Target, a DUF6876 family protein from Chryseobacterium: MMVRKALKNSANDLYDFYQYPEELHSYRGLISITLGIHDLITEENCSWILDVILENQQTLSDHNIQIWELYRIGQDTFNLTGSTDNGEVIFTCENQKFKSFWDYLQIIKKGYLLCLPVERNIY

Starting minibinder, 67 residues: MDIERQLYFLRRGLAYARRKLRELEVERAVSGVSSEVMEKRIEALRELIEDLEEEIEEYERELAEMQ

The site on the target combined loop residues, including Asn9, Phe17, Tyr20 and Phe101 to Asp103, with helical ones such as Leu14, Tyr15 and Glu43. The binder faced it with two helices. All structures and outcomes here came from computation, with no experimental measurement. Each candidate was made from, and compared with, the best design so far, the incumbent.

The first candidate, Y8F+R12A, changed two first-helix residues that lay against the target's Phe101. It was a far poorer predicted binder, with no reliable pose. Losing a hydroxyl and a long side chain together may have left that ring poorly covered.

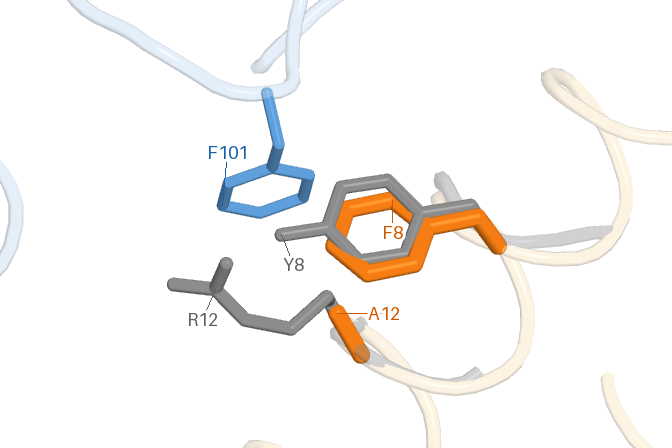
Y8F+R12A beside target Phe101, with old side chains gray, new ones orange and target residues blue. Each close-up shows one of several predicted models, with close polar atoms joined by dashes; the description keeps to bonds found in a majority of the models.

In K20V+E65L, the binder's Lys20 had touched target Phe17 and formed a salt bridge with Asp39, while Glu65 had no stable contact. The pair was expected to hurt badly. No dependable pose emerged, perhaps because valine is short and suits helices poorly.

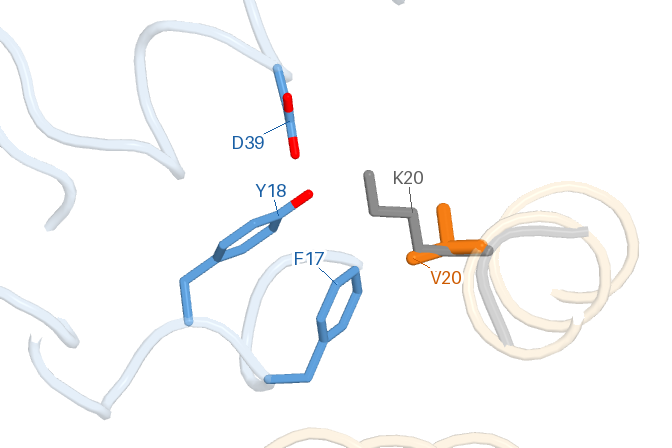
K20V with target Phe17, Tyr18 and Asp39.

F9K+E55D replaced a ring nestled among the target's Asn9, Ser10, Leu14, Phe101 and Trp102, plus a glutamate without steady contacts. It came out behind in the prediction. The binder shifted, and Lys9 met target Asp13, Leu14 and Asp16, suggesting that a charge fitted the aromatic patch poorly.

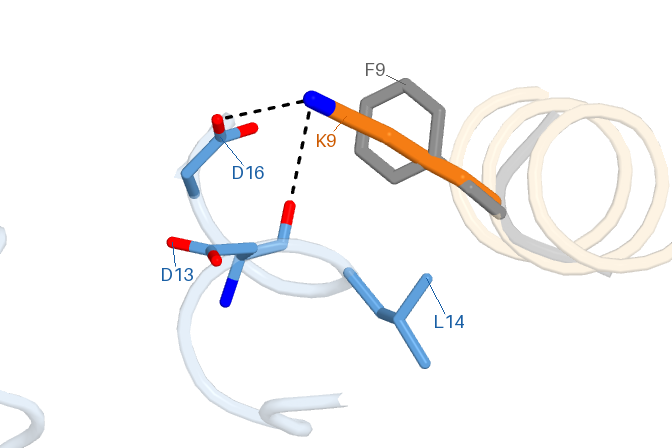
F9K with target Asp13, Leu14 and Asp16.

Q6E+K40A altered Gln6, hydrogen-bonded to the target's Asn9, and second-helix Lys40, which rested on the target's Tyr20. Predicted binding was much poorer, and the pose uncertain. Glutamate cannot donate a hydrogen bond as glutamine can, which may have mattered.

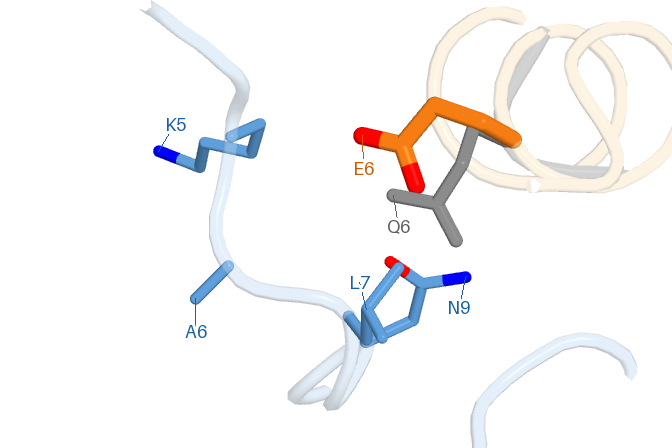
Q6E with target Lys5, Ala6, Leu7 and Asn9.

R5W+F9Y+L52Y changed Arg5, paired with target Asp103 and near Arg72; Phe9, in the aromatic patch; and Leu52, against target Leu14. This candidate fell far behind in the prediction and could not be placed reliably. The missing arginine or the added bulk could have been responsible.

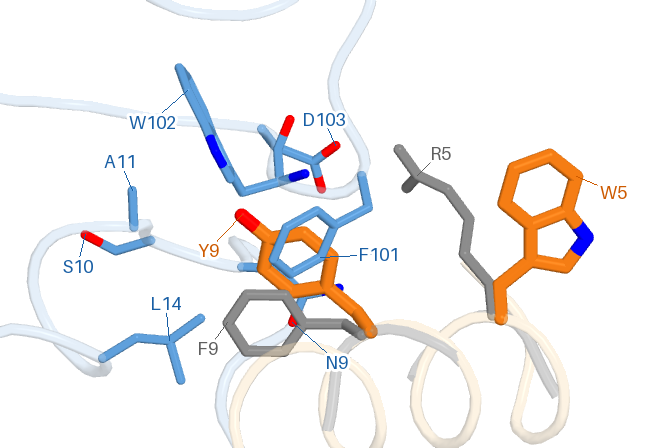
F9Y and R5W with target Asn9, Phe101, Trp102 and Asp103.

F9Y+R12K modified two binder residues that shared the target's Phe101. It was a better predicted binder and became the incumbent. Lys12 still touched that ring, while Tyr9 kept phenylalanine's contacts and added a hydrogen bond to the backbone of target Ser10. That bond plausibly helped, though neither substitution was tested alone.

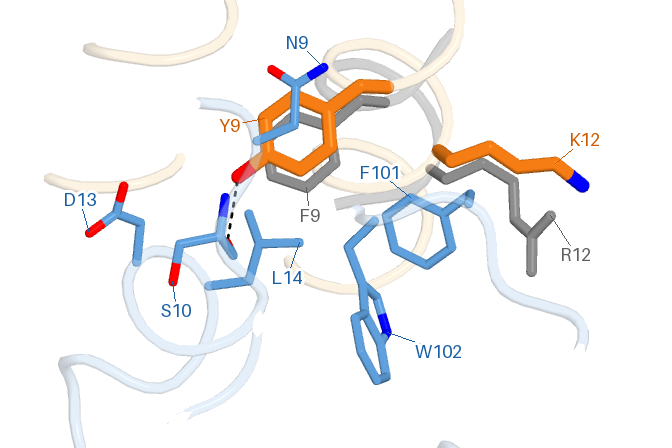
F9Y+R12K with target Ser10, Phe101 and Trp102.

Y9E+R41S removed that tyrosine along with Arg41, which had contacted the target's Phe17, hydrogen-bonded to the backbone there and at Tyr20, and paired with Glu22. The prediction put it far behind, without a trustworthy pose. Both helices had probably lost an anchor.

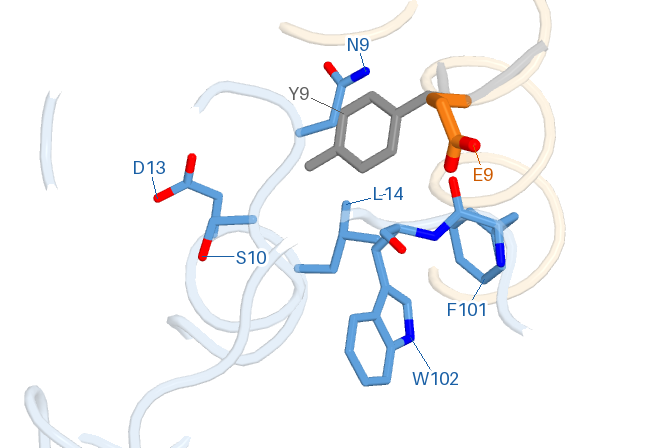
Y9E with target Asn9, Leu14, Phe101 and Trp102.

R5A+L52N replaced the binder's partners for target Asp103 and Leu14. It too was expected to hurt greatly, and its placement was unresolved. Alanine cannot make a salt bridge, and asparagine is presumably a poor neighbor for leucine.

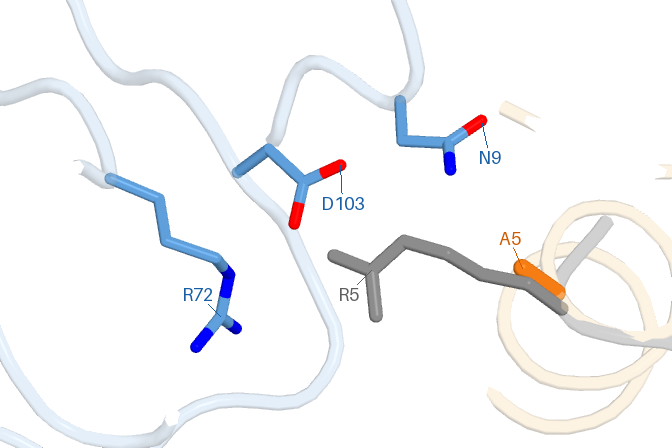
R5A with target Asn9, Arg72 and Asp103.

R5K+K12M exchanged the arginine at target Asp103 and the lysine on Phe101. The result was a much poorer predicted binder. In a changed pose, Lys5 lay on target Phe101 and Met12 on Phe17 and Glu43. Positive charge at position 5 was apparently not enough to hold the arrangement.

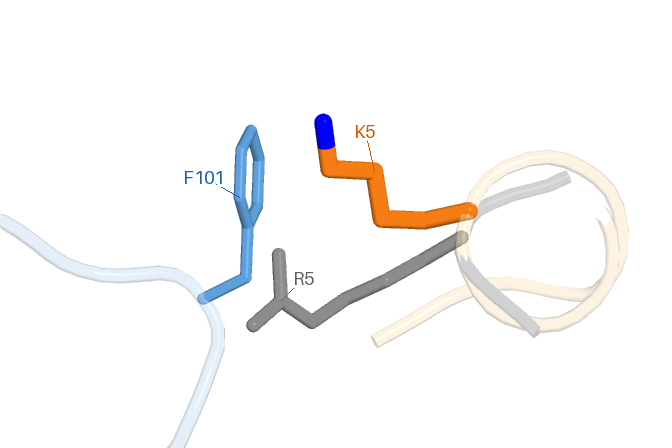
R5K with target Phe101.

R19K+K20R+L52F changed Arg19, paired with target Glu43; Lys20, at Phe17 and Asp39; and Leu52, on Leu14. It came out behind in the prediction. All three replacements kept those contacts, but the binder's Leu48 lost target Leu14, possibly crowded by the new ring.

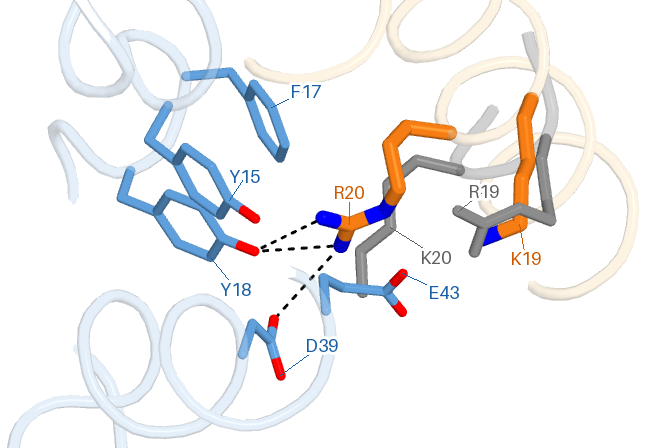
K20R and R19K with target Phe17, Asp39 and Glu43.

R5Q+Y9L+K20V took away the binder's salt bridges to target Asp103 and Asp39 and its ring beside Trp102. It was a far poorer predicted binder with no credible pose. Any of these losses might have sufficed.

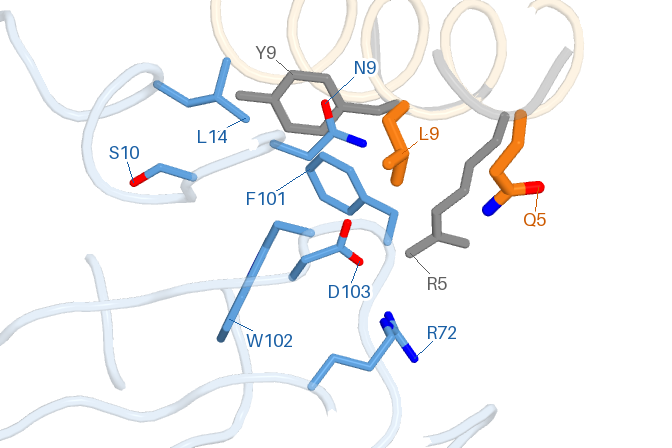
Y9L and R5Q with target Phe101, Trp102 and Asp103.

In G13A+Y16F, Gly13 had only grazed the target's Leu14 and Phe101, and Tyr16 had lain against Tyr15, Phe17 and Glu43. The pair came out ahead in the prediction and was carried forward. Ala13 and Phe16 both met target Leu14, which the binder's Tyr9 left; Phe16 kept Tyr15, and Lys20 switched from Asp39 to Glu43. Closer nonpolar packing, and alanine's preference for helices, were plausible reasons.

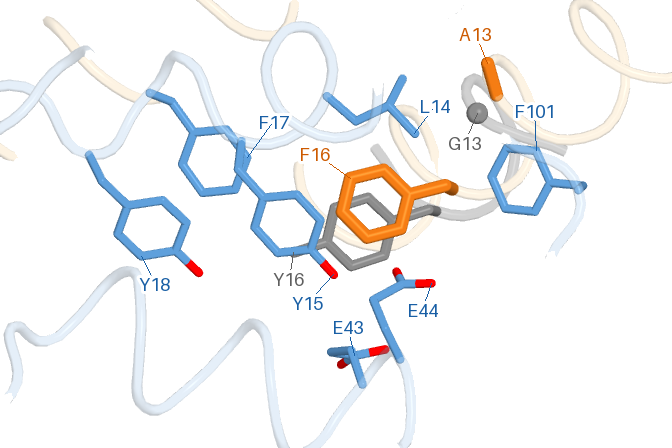
G13A+Y16F with target Leu14, Tyr15, Phe17 and Glu43.

Y9T+F16V+L48Y replaced the rings facing target Phe101 and Tyr15, and a leucine now only brushing Asp13 and Leu14. These substitutions were expected to hurt severely. No firm pose was found; small branched side chains probably could not fill the space of two rings.

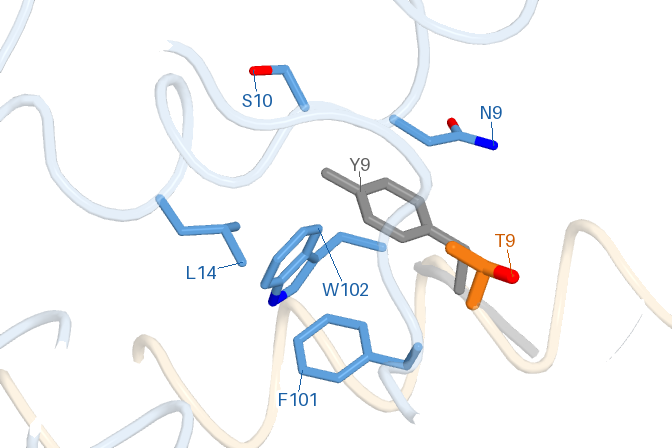
Y9T with target Asn9, Phe101 and Trp102.

Q6H+K20W+K40W altered Gln6, at the target's Lys8 and Asn9; Lys20, at Phe17 and Glu43; and Lys40, on Tyr20. It finished about level in the prediction, so the incumbent stayed. His6 kept the hydrogen bond, Trp20 touched target Phe17 and Asp39, and Trp40 spanned Phe17, Gln19 and Tyr20. Added packing may have offset the lost salt bridge.

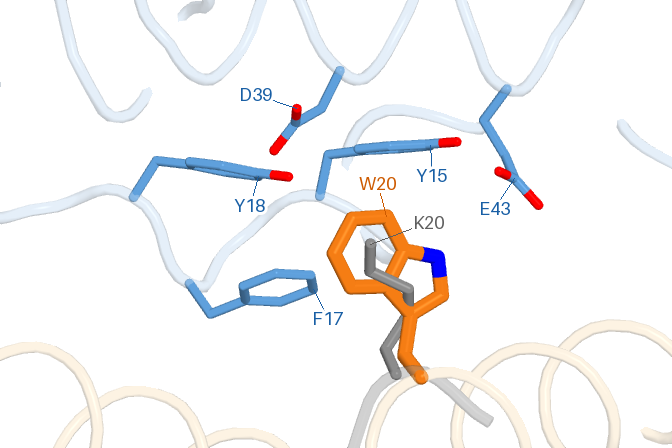
K20W with target Phe17, Asp39 and Glu43.

A13F+L45W enlarged the binder residues touching target Leu14 and Phe17, respectively. This was a poorer predicted binder. Phe13 reached the target's Leu14, Tyr15 and Phe17, and Trp45 stayed on Phe17, but the pose changed, suggesting too little room for the extra bulk.

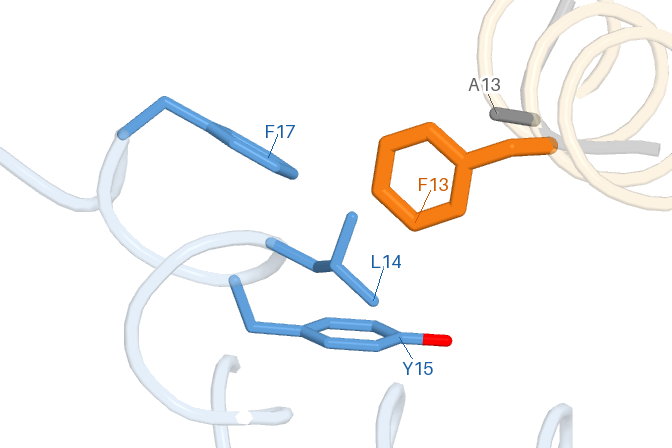
A13F with target Leu14, Tyr15 and Phe17.

Y9F+E62M changed the tyrosine against target Asn9, Phe101 and Trp102, and a glutamate with no lasting contact. Predicted binding hardly moved, and the incumbent remained. Phe9 kept the same three partners, so the ring seemed to matter more than its hydroxyl.

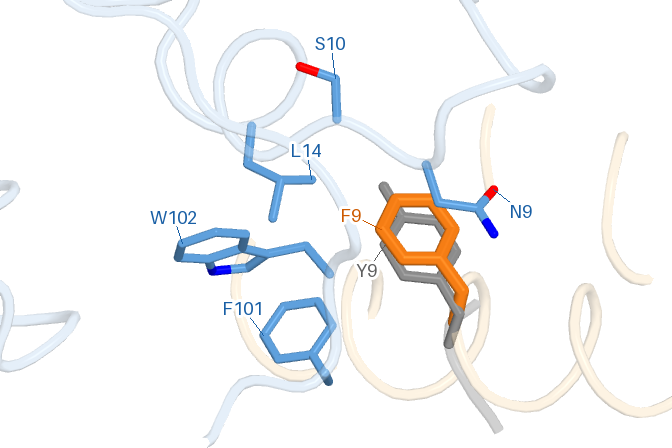
Y9F with target Asn9, Phe101 and Trp102.

V30R+R41K+A44K replaced Val30, which had no steady partner; Arg41, at the target's Phe17, Tyr20 and Glu22; and Ala44, just reaching Phe17. The set was expected to help and became the incumbent. Lys41 kept the Glu22 salt bridge and Phe17 packing, Lys44 settled on Phe17, and Arg30 made no steady contact. Target Glu43 gained the binder's Phe16 and lost both its bridge to Lys20 and the like-charged Glu23 nearby. Better cover of Phe17 and less repulsion may both have contributed.

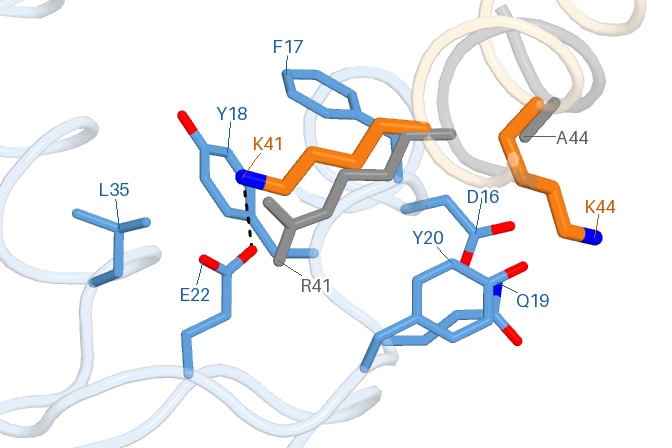
R41K and A44K with target Phe17, Tyr20 and Glu22.

Y9F+K40A trimmed Tyr9, in the aromatic patch and again hydrogen-bonded to target Ser10, and Lys40, on the target's Tyr20. The prediction was essentially unchanged, and it was not adopted. Phe9 lost only the hydrogen bond and Ala40 still touched Tyr20, so neither the hydroxyl nor that charge appeared essential.

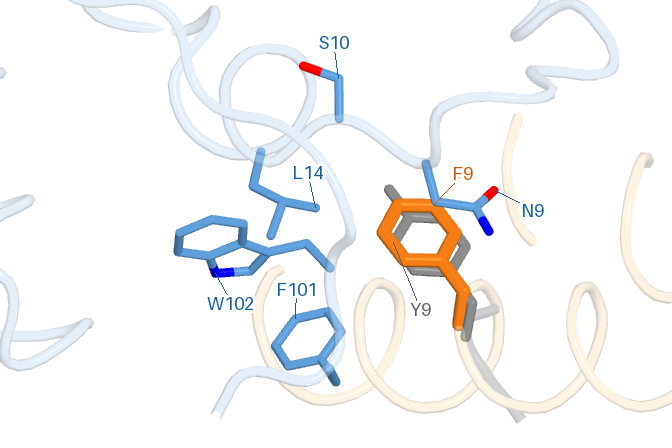
Y9F with target Ser10, Phe101 and Trp102.

The best design carried F9Y+R12K+G13A+Y16F+V30R+R41K+A44K and was a far better predicted binder than the start, with a confidently modelled interface.

Final sequence: MDIERQLYYLRKALAFARRKLRELEVERARSGVSSEVMEKKIEKLRELIEDLEEEIEEYERELAEMQ

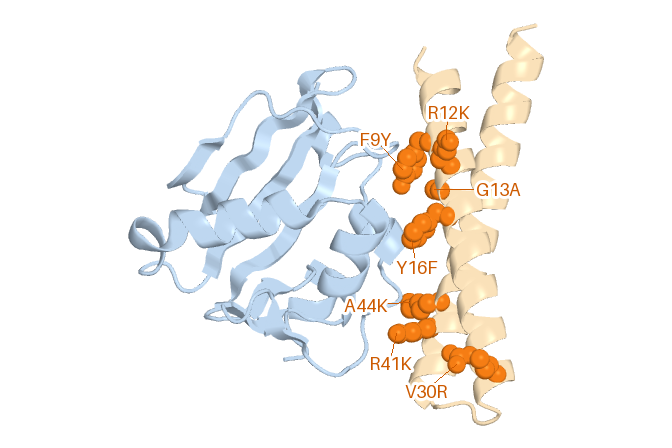
The final complex, with the target pale blue, the binder pale orange and side chains differing from the start as orange spheres.

For this target, the predictions favored a first helix with phenylalanine or tyrosine at position 9 against the target's Asn9, Phe101 and Trp102, supported by Tyr8 and Lys12 on Phe101. They favored arginine at 5 for target Asp103, a neutral hydrogen-bonding residue at 6 for Asn9, and small Ala13 with aromatic Phe16 near Leu14 and Tyr15. The binder's Arg19 paired with target Glu43, and position 41 suited a positive charge for Glu22. Long side chains at binder positions 20, 41 and 44, with Leu45, covered the target's Phe17, while position 40 tolerated both small and large residues.

Candidates fared worse in the predictions when they replaced Arg5, lost the ring at 9, put valine at 16 or 20, enlarged 13 and 45 together, or altered Leu48 or Leu52. Every candidate combined substitutions, so these preferences remained inferences about individual positions.